Side-chain swaps in an antibody Fv against a DUF1871 protein

The target was a DUF1871 domain-containing protein from Bacillota.

Target sequence: MNKIHVSQIINEWDPIALLSHAPTDEYEIEIKLIIDSLEKSRTTDELANNIYEIFSKRFGTDVFTKQYQECIEVAKKILRI

Starting Fv, each chain numbered sequentially: VH: EVQLVESGGGLVQPGGSLRLSCAASEFTLSNYFMSWVRQAPGKGLEWVSVILPAGQTKYADSVKGRFTISRDSSKNTLYLQMNSLRAEDTAVYYCARDQLNRGFLYWGQGTLVTVSS VL: DIQMTQPPSPLFASVGDRVTITCRASQSIYEFLAWYQQKPGKAPKLLIYKASNLQSGVPSRFSGSGSETEFTLTISSLQPDDFATYYCQQDLELPATFGQGTKVEIK

Structure prediction before any mutation:
């Protein structure tokens, strides 16, 4: 159940601190893009890079300040490693 | 009903400063992405700045370093501090509430800023 | 930044016409596009979000379609109230960027 699994992980991570103030679908775009990228991502590093790129491009690095290492940990959770 | 009311526009000389206000009613302003969008006379819409619920801010390159978006939760009011104003900053300034992934649903009426000698 | 391009204004039409307004993104924005209507002296009004979802309270003669880089706003039968300027806006990346607008004028 990849959509539910990815949503739970991204919402728990809440890297822009949106969900303390707003509905749980605030990361709908990011979750969709991550799920779409799962068809092409085979490794933890590939997925972590995609997560980093999705958030940094959507919000810019002045808003999305999480480090690449944090994206690796999120990728491991999504891949169940 | 949700309302956004801008104020603080006026005539200012190049290099001057001006502070715009946007009073929000019927919702808690700090729970939403809040943006300033401007429109030069006879021109299109240009996004200026946004503040996120957790307080992060972002600016268009054309205003970065000169404009500061902020809010006061106790007054439920959004601000735009505009410094080092230029003629090309002349525009109607709107505040808008972004319903993330659903566009800008609520807009104020706008306030005119004119930068001229 | 993602650039949004609309055809040159004005677009001339008569009441009852089927009107289409196009919008092109400089890179894929998937379906994350909004359409706005603006009349002189008024703030923009949201019509369509996520390319094809009609905002509540907007007449059903308005519809949106497209994805990736090519998008269309359609007015199935133009009404007098529909003479206005229409803007597209990408909703994928912060900051949002708008097209330059397409003005629909009476023929």
């Amino acid at each position: 159940m990849n959509k539910i699994h990815v949503s739970q992980i991204i919402n728990e991570w809440d890297p822009i601190a949106l969900l303390s103030h707003a509905p749980t679908d605030e990361y709908e775009i990011e979750i969709k893009l991550i799920i779409d990228s799962l068809e092409k991502s085979r490794t933890t590093d590939e997925l972590a890079n995609n997560i980093y790129e999705i958030f940094s491009k959507r919000f810019g690095t002045d808003v999305f300040t999480k480090q690449y290492q944090e994206c690796i940990e999120v990728a491991k959770k999504i891949l169940r490693i | 009903e949700v309302q956004l009311v801008e104020s603080g526009g006026g005539l200012v000389q190049p290099g001057g400063s001006l502070r715009l206000s946007c009073a929000a009613s019927e919702f808690t302003l700090s729970n939403y992405f809040m943006s300033w969008v401007r429109q030069a006379p006879g021109k299109g819409l240009e996004w200026v700045s946004v503040i996120l619920p957790a307080g992060q801010t972002k600016y268009a390159d054309s205003v970065k370093g000169r404009f500061t978006i902020s809010r006061d939760s106790s007054k439920n009011t959004l601000y735009l501090q505009m410094n080092s104003l230029r003629a090309e900053d002349t525009a109607v300034y709107y505040c808008a509430r972004d319903q993330l992934n659903r566009g800008f649903l609520y807009w104020g009426q706008g306030t005119l800023v004119t930068v001229s000698s | 930044d993602i650039q949004m391009t609309q055809p040159p204004s004005p677009l001339f039409a008569s009441v009852g016409d089927r009107v289409t307004i196009t919008c092109r993104a400089s890179q894929s924005i998937y379906e994350f596009l909004a359409w706005y209507q603006q009349k002189p002296g008024k703030a923009p009004k949201l019509l369509i979000y996520k390319a094809s979802n009609l905002q509540s309270g907007v007449p059903s003669r308005f519809s949106g379609s497209g994805s990736e880089t090519e998008f269309t706003l359609t007015i199935s039968s133009l009404q007098p109230d529909d003479f206005a300027t229409y803007y597209c806006q990408q909703d994928l990346e912060l900051p949002a960027t708008f097209g330059q607008g397409t003005k629909v004028e009476i023929k």

Every structure and binding outcome here came from computation, and none from measurement.

The first trial changed VL tyrosine 30 to glutamine in the starting design, which served as the template. This CDR-L1 tyrosine lay against target Leu33. The variant was predicted to bind more weakly than the template. No reliable pose emerged, but a polar amide is probably a poor partner for leucine.

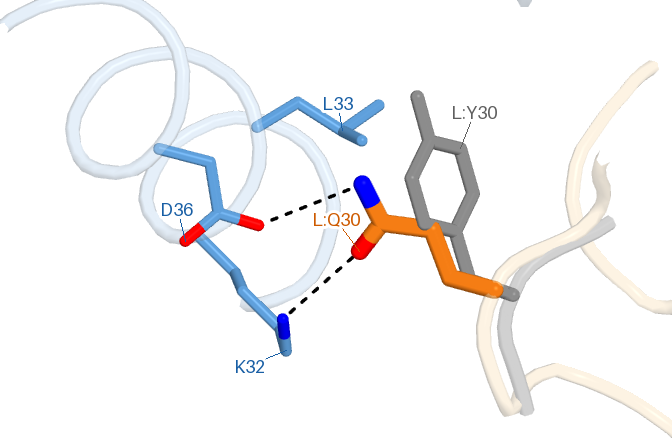
VL tyrosine 30 to glutamine near target Lys32, Leu33 and Asp36, with the old side chain gray, the new one orange and target residues blue. In every panel, a dashed line is a polar contact in that particular model; the discussion ignores those that don't recur across predictions.

Trial 2 combined VL tyrosine 30 to tryptophan with VL leucine 92 to asparagine. The tyrosine touched target Leu33, and the CDR-L3 leucine's backbone hydrogen-bonded to target Arg58. With these swaps, the modelled binder held the target less firmly. Its placement was uncertain, so neither the larger ring nor the added polarity could be singled out.

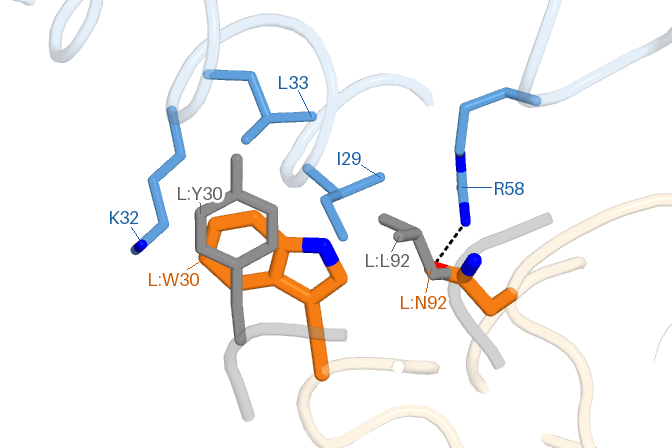
VL tyrosine 30 to tryptophan and leucine 92 to asparagine, with target Ile29, Lys32, Leu33 and Arg58.

Trial 3 paired VH serine 30 to isoleucine, at a position with no stable target contact, with VL leucine 92 to isoleucine, where the backbone bonded to target Arg58. Next to the template, the variant was predicted to bind about equally well. VH Ile30 found no partner, and VL Ile92 kept the backbone bond, as might be expected of a similar side chain. Neither swap was retained.

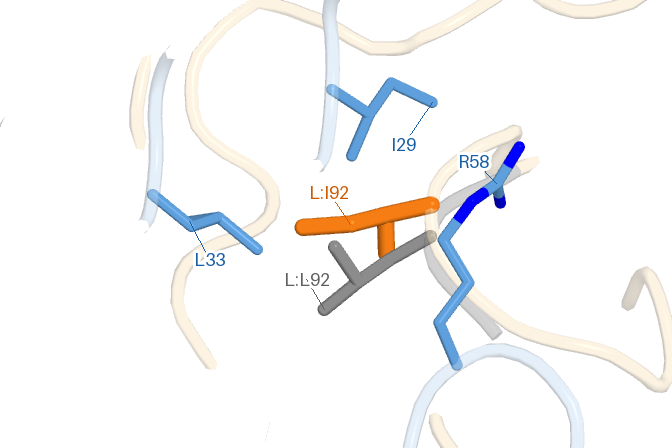
VL leucine 92 to isoleucine, with target Ile29, Leu33 and Arg58.

Trial 4 changed VH leucine 52 to valine in CDR-H2, where the leucine only grazed target Ile16, Leu18 and Val63. Given this swap, the variant was expected to surpass the template in binding, and it became the new template. The valine packed against target Val63, while VH Phe33 reached target Ile16 and VH Gln56 bonded to the backbone of target Val63. Some contacts were lost, including a bond from VH Lys58 to the target Phe59 backbone. The shorter side chain probably let this hydrophobic patch fit together more closely.

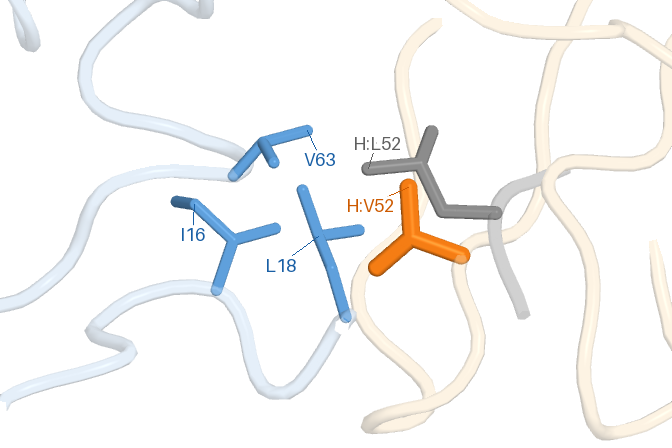
VH leucine 52 to valine, with target Ile16, Leu18 and Val63.

Trial 5 examined VH leucine 100 to serine with VL glutamate 93 to glycine. The CDR-H3 leucine rested on target Leu18, while the glutamate lay along target Lys57 and Arg58 and formed a salt bridge with the lysine. Predicted binding was diminished. The serine made hydrogen bonds to target Glu26 and, through its backbone, Arg58, but the glycine hardly reached the target, and VH Asn101 lost its bonds to those same two residues. The new bonds apparently did not repay the lost packing and charge pairing.

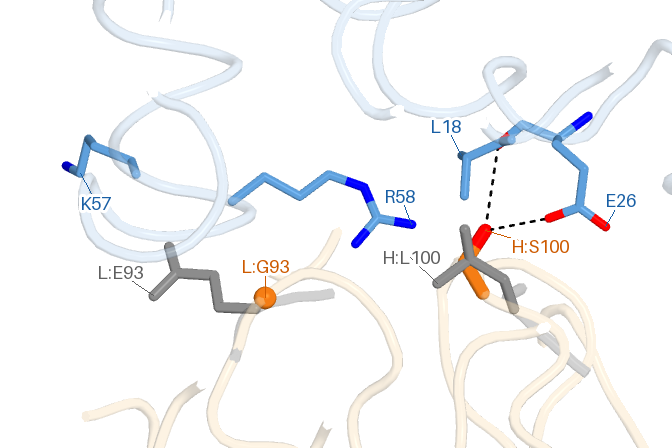
VH leucine 100 to serine and VL glutamate 93 to glycine, with target Leu18, Glu26, Lys57 and Arg58.

Trial 6 made the swaps VH threonine 57 to isoleucine and VH leucine 100 to isoleucine. The threonine brushed target Asp62 and Val63, and the leucine touched target Leu18. The computed complex seemed more loosely bound. VH Ile57 remained marginal, and VH Ile100 lay against target Glu26 instead of Leu18. Trading a hydrophobic neighbor for a charged one may have contributed.

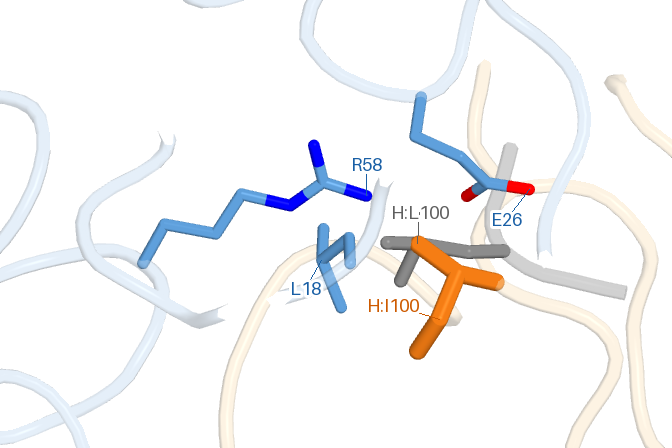
VH leucine 100 to isoleucine, with target Leu18, Glu26 and Arg58.

Trial 7 evaluated VH tyrosine 32 to phenylalanine with VH asparagine 101 to proline. The tyrosine had no lasting contact, whereas the asparagine touched target Ile29 and hydrogen-bonded to target Arg58 and the backbone of Asp25 and Glu26. This variant was predicted to bind more weakly than the template. The phenylalanine skimmed target His21, and the proline packed against target Asp25 and Ile29. Proline cannot donate hydrogen bonds, so losing the asparagine's network was the likelier cause.

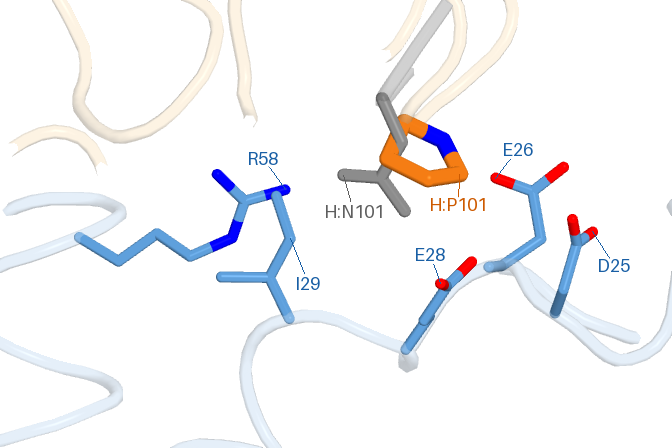
VH asparagine 101 to proline, with target Asp25, Glu26, Glu28, Ile29 and Arg58.

Trial 8 joined VL tyrosine 30 to methionine with VL aspartate 91 to glycine. The tyrosine lay on target Leu33, and the aspartate made only slight contact with target Ile29 and Arg58. With both swaps, the modelled binder held the target about as firmly, and the template was kept. The methionine grazed target Ile29, Lys32 and Leu33, the glycine backbone bonded to target Arg58, and VH Tyr32 bonded to the target His21 backbone. These gains may have offset the lighter packing.

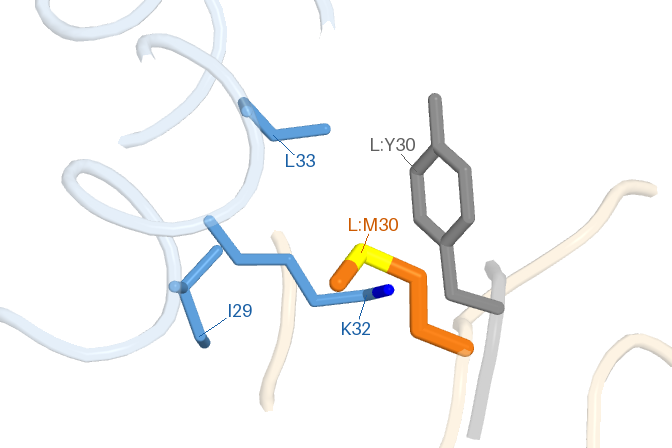
VL tyrosine 30 to methionine, with target Ile29, Lys32 and Leu33.

Trial 9 changed VL leucine 94 to arginine. This CDR-L3 leucine packed against target Phe59 and shared a backbone-to-backbone hydrogen bond with target Arg58. Next to the template, the variant was predicted to bind far worse. It had no dependable pose. A charged side chain was probably ill suited to covering a phenylalanine ring.

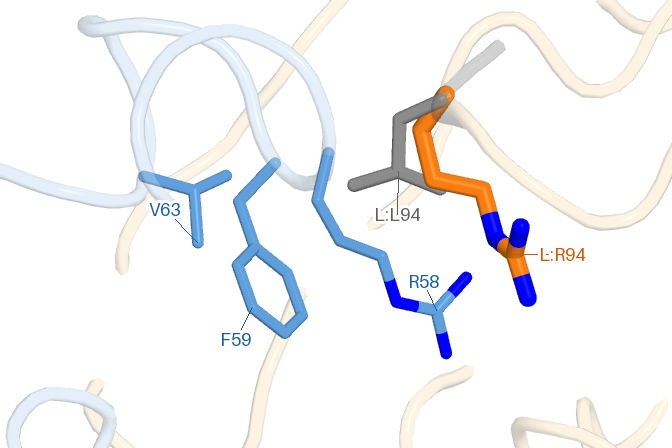
VL leucine 94 to arginine, with target Arg58, Phe59 and Val63.

Trial 10 combined VH leucine 100 to tryptophan with VH arginine 102 to serine. The leucine touched target Leu18, and the arginine formed a salt bridge with target Asp25. Given these swaps, the variant was expected to fall short of the template in binding. The tryptophan bonded to the target Glu26 backbone and packed against target Glu26, Arg58 and Phe59, while the serine lost touch with the target. The ring's broader contact seemingly did not make up for the salt bridge and the Leu18 contact.

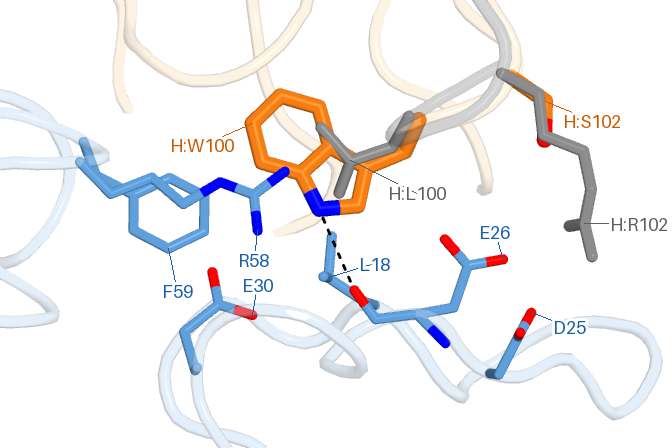
VH leucine 100 to tryptophan and arginine 102 to serine, with target Leu18, Asp25, Glu26, Arg58 and Phe59.

Trial 11 examined VH valine 52 to tyrosine, where the valine sat against target Val63. Predicted binding was greatly diminished. The variant could not be placed with confidence. A site that preferred valine to leucine probably had no room for an aromatic ring.

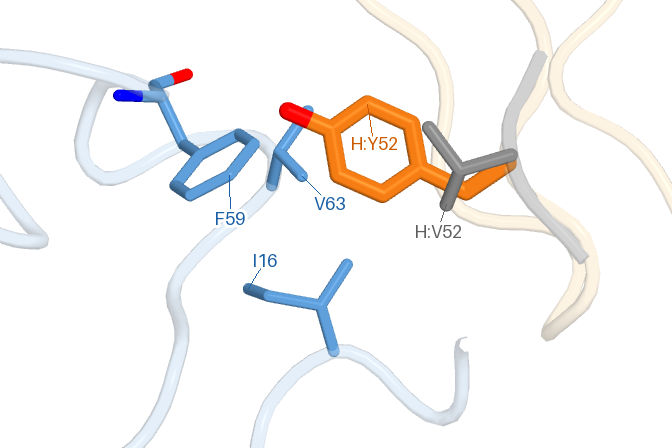
VH valine 52 to tyrosine, overlaid on the template's pose, with target Ile16, Phe59 and Val63.

Trial 12 paired VL phenylalanine 32 to tyrosine with VL aspartate 91 to leucine. The CDR-L1 phenylalanine lay on target Ile29, and the aspartate brushed target Ile29 and Arg58. The computed complex seemed more tightly bound, and both swaps entered the template. The tyrosine kept the Ile29 contact and also packed against and hydrogen-bonded to target Glu28, while the leucine only grazed target Arg58. VL Tyr30 shifted from target Leu33 to Ile29. The added hydroxyl offered a plausible explanation, although neither swap was tested alone.

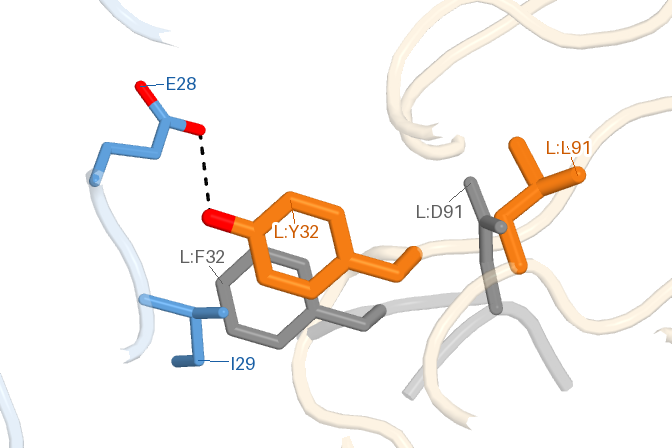
VL phenylalanine 32 to tyrosine and aspartate 91 to leucine, with target Glu28 and Ile29.

Trial 13 evaluated VH valine 52 to leucine, restoring the original residue where the valine touched target Val63. This variant was predicted to bind more weakly than the template. The leucine also packed against Val63, but despite gains elsewhere, VH Phe33 lost target Ile16 and VH Gln56 lost its contact with target Asp62 and its bond to Thr65. As in trial 4, the longer side chain appeared to hinder its neighbors.

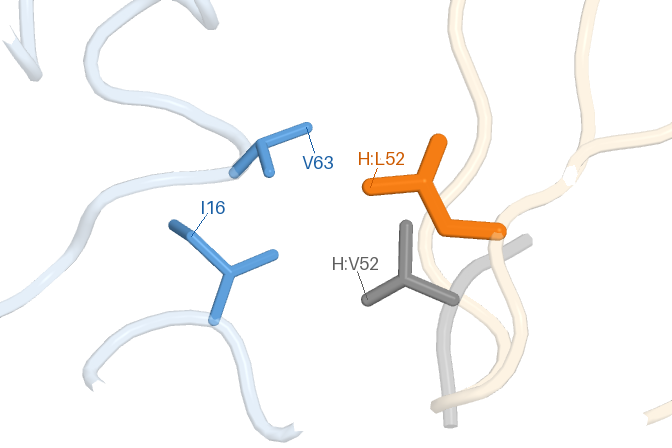
VH valine 52 to leucine, with target Ile16 and Val63.

Trial 14 made two CDR-H3 swaps, VH glutamine 99 to leucine and VH leucine 105 to aspartate. The glutamine skimmed target Glu26, and the leucine had no persistent contact. With these swaps, the modelled binder held the target about as firmly, and the template stood. A few contacts appeared elsewhere, but neither new side chain engaged the target more than the old, which probably explained the tolerance.

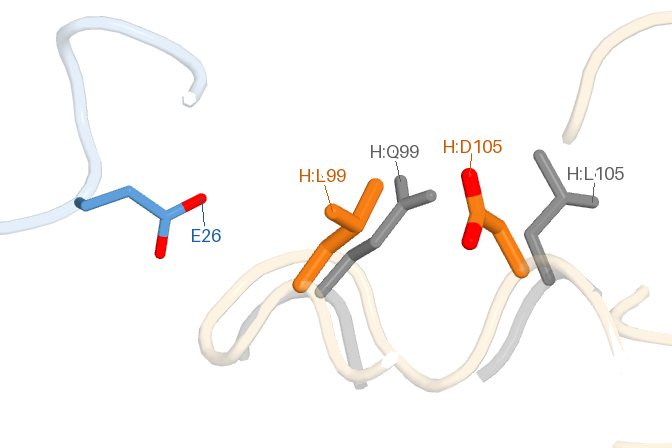
VH glutamine 99 to leucine and leucine 105 to aspartate, with target Glu26.

Trial 15 combined VH phenylalanine 33 to leucine with VH aspartate 98 to leucine. The CDR-H1 phenylalanine touched target Ile16, Leu18 and Phe59, while the CDR-H3 aspartate made no regular contact. Next to the template, the variant was predicted to bind better, and it became the new template. VH Leu33 kept only target Leu18, and VH Leu98 stayed off the target. However, VH Val52 gained target Ile16, VH Pro53 gained target Ala17, and the VH Leu100 backbone bonded to target Glu26. The pair may have let the surrounding loops settle closer, but their contributions could not be separated.

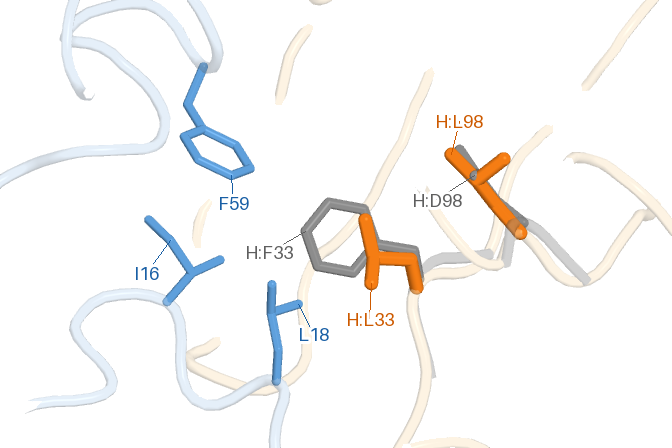
VH phenylalanine 33 to leucine and aspartate 98 to leucine, with target Ile16, Leu18 and Phe59.

Trial 16 joined VH proline 53 to tryptophan with VL leucine 92 to glutamate. The proline rested on target Ala17, and the leucine touched target Ile29 and bonded through its backbone to Arg58. Given these swaps, the variant was expected to fall far short of the template in binding. No trustworthy pose was found. Crowding by the tryptophan, a charge beside Ile29, or both could have been responsible.

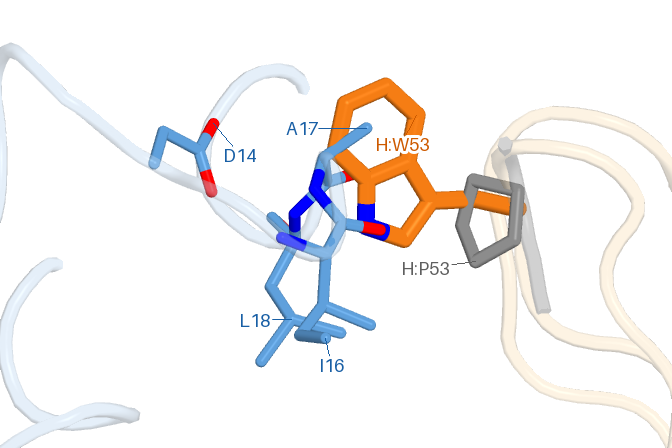
VH proline 53 to tryptophan, overlaid on the template's pose, with target Asp14, Ile16, Ala17 and Leu18.

Trial 17 examined VH leucine 33 to asparagine with VH valine 52 to alanine. The leucine touched target Leu18, and the valine touched target Ile16 and Val63. Predicted binding was greatly diminished. The pose was unresolved, but one polar and one undersized side chain would probably leave this hydrophobic patch poorly covered.

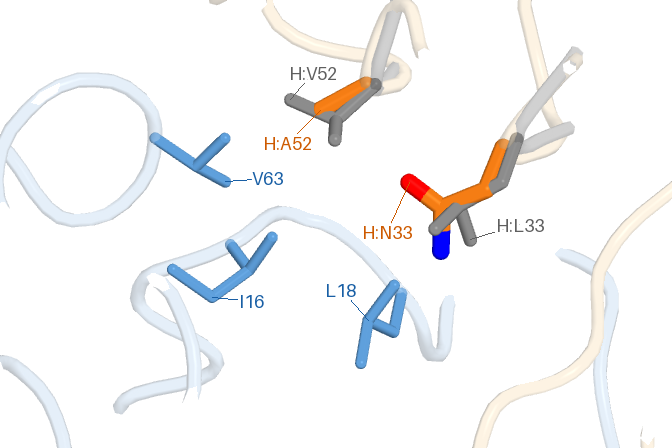
VH leucine 33 to asparagine and valine 52 to alanine, with target Ile16, Leu18 and Val63.

Trial 18 paired VL glutamine 27 to tyrosine with VL leucine 94 to glutamate. The glutamine grazed target Lys57, while the leucine covered target Phe59 and bonded backbone to backbone with Arg58. The computed complex seemed far more loosely bound. The tyrosine made no stable contact. The glutamate kept the backbone bond but not the Phe59 packing, and VH Lys58 lost its salt bridge with target Asp62. Together with trial 9, this suggested that a charge of either sign was unwelcome at VL 94.

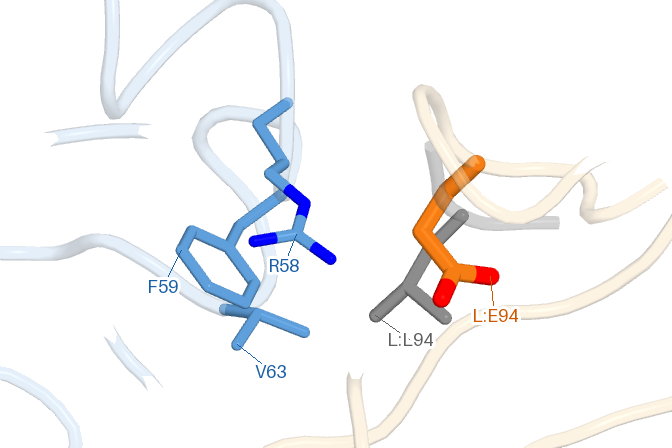
VL leucine 94 to glutamate, with target Arg58, Phe59 and Val63.

The best design came from trial 15 and was predicted to bind far better than the starting Fv. It carried Leu33, Val52 and Leu98 in VH and Tyr32 and Leu91 in VL.

Final sequence: VH: EVQLVESGGGLVQPGGSLRLSCAASEFTLSNYLMSWVRQAPGKGLEWVSVIVPAGQTKYADSVKGRFTISRDSSKNTLYLQMNSLRAEDTAVYYCARLQLNRGFLYWGQGTLVTVSS VL: DIQMTQPPSPLFASVGDRVTITCRASQSIYEYLAWYQQKPGKAPKLLIYKASNLQSGVPSRFSGSGSETEFTLTISSLQPDDFATYYCQQLLELPATFGQGTKVEIK

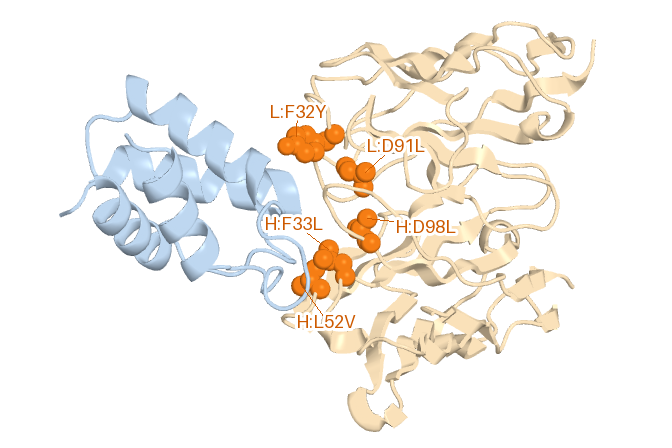
The final complex, with the target pale blue, the binder pale orange and side chains that differ from the start as orange spheres.

Against this target, the predictions favored modest hydrophobic side chains over the patch formed by target Ile16, Ala17, Leu18, Phe59 and Val63. The clearest preferences, each supported by single swaps, were for valine at VH 52 and leucine at VL 94. Leucine at VH 33 and VH 100 and proline at VH 53 completed the cover. Target Ile29 was met by VL Tyr30, Tyr32 and Leu92.

Around this packing, the predictions favored polar partners: VH Asn101 for target Arg58 and the Asp25 and Glu26 backbone, VL Tyr32 and Lys50 for target Glu28, VL Glu93 for target Lys57, and VH Lys58 for target Asp62. The CDR-L3 backbone also held target Arg58. They disfavored anything bulkier than valine at VH 52, charge at VL 94 and glutamine at VL 30. Paired swaps suggested, less firmly, avoiding polar or undersized residues over the hydrophobic patch and keeping existing salt bridges and the hydrogen bonds of VH Asn101.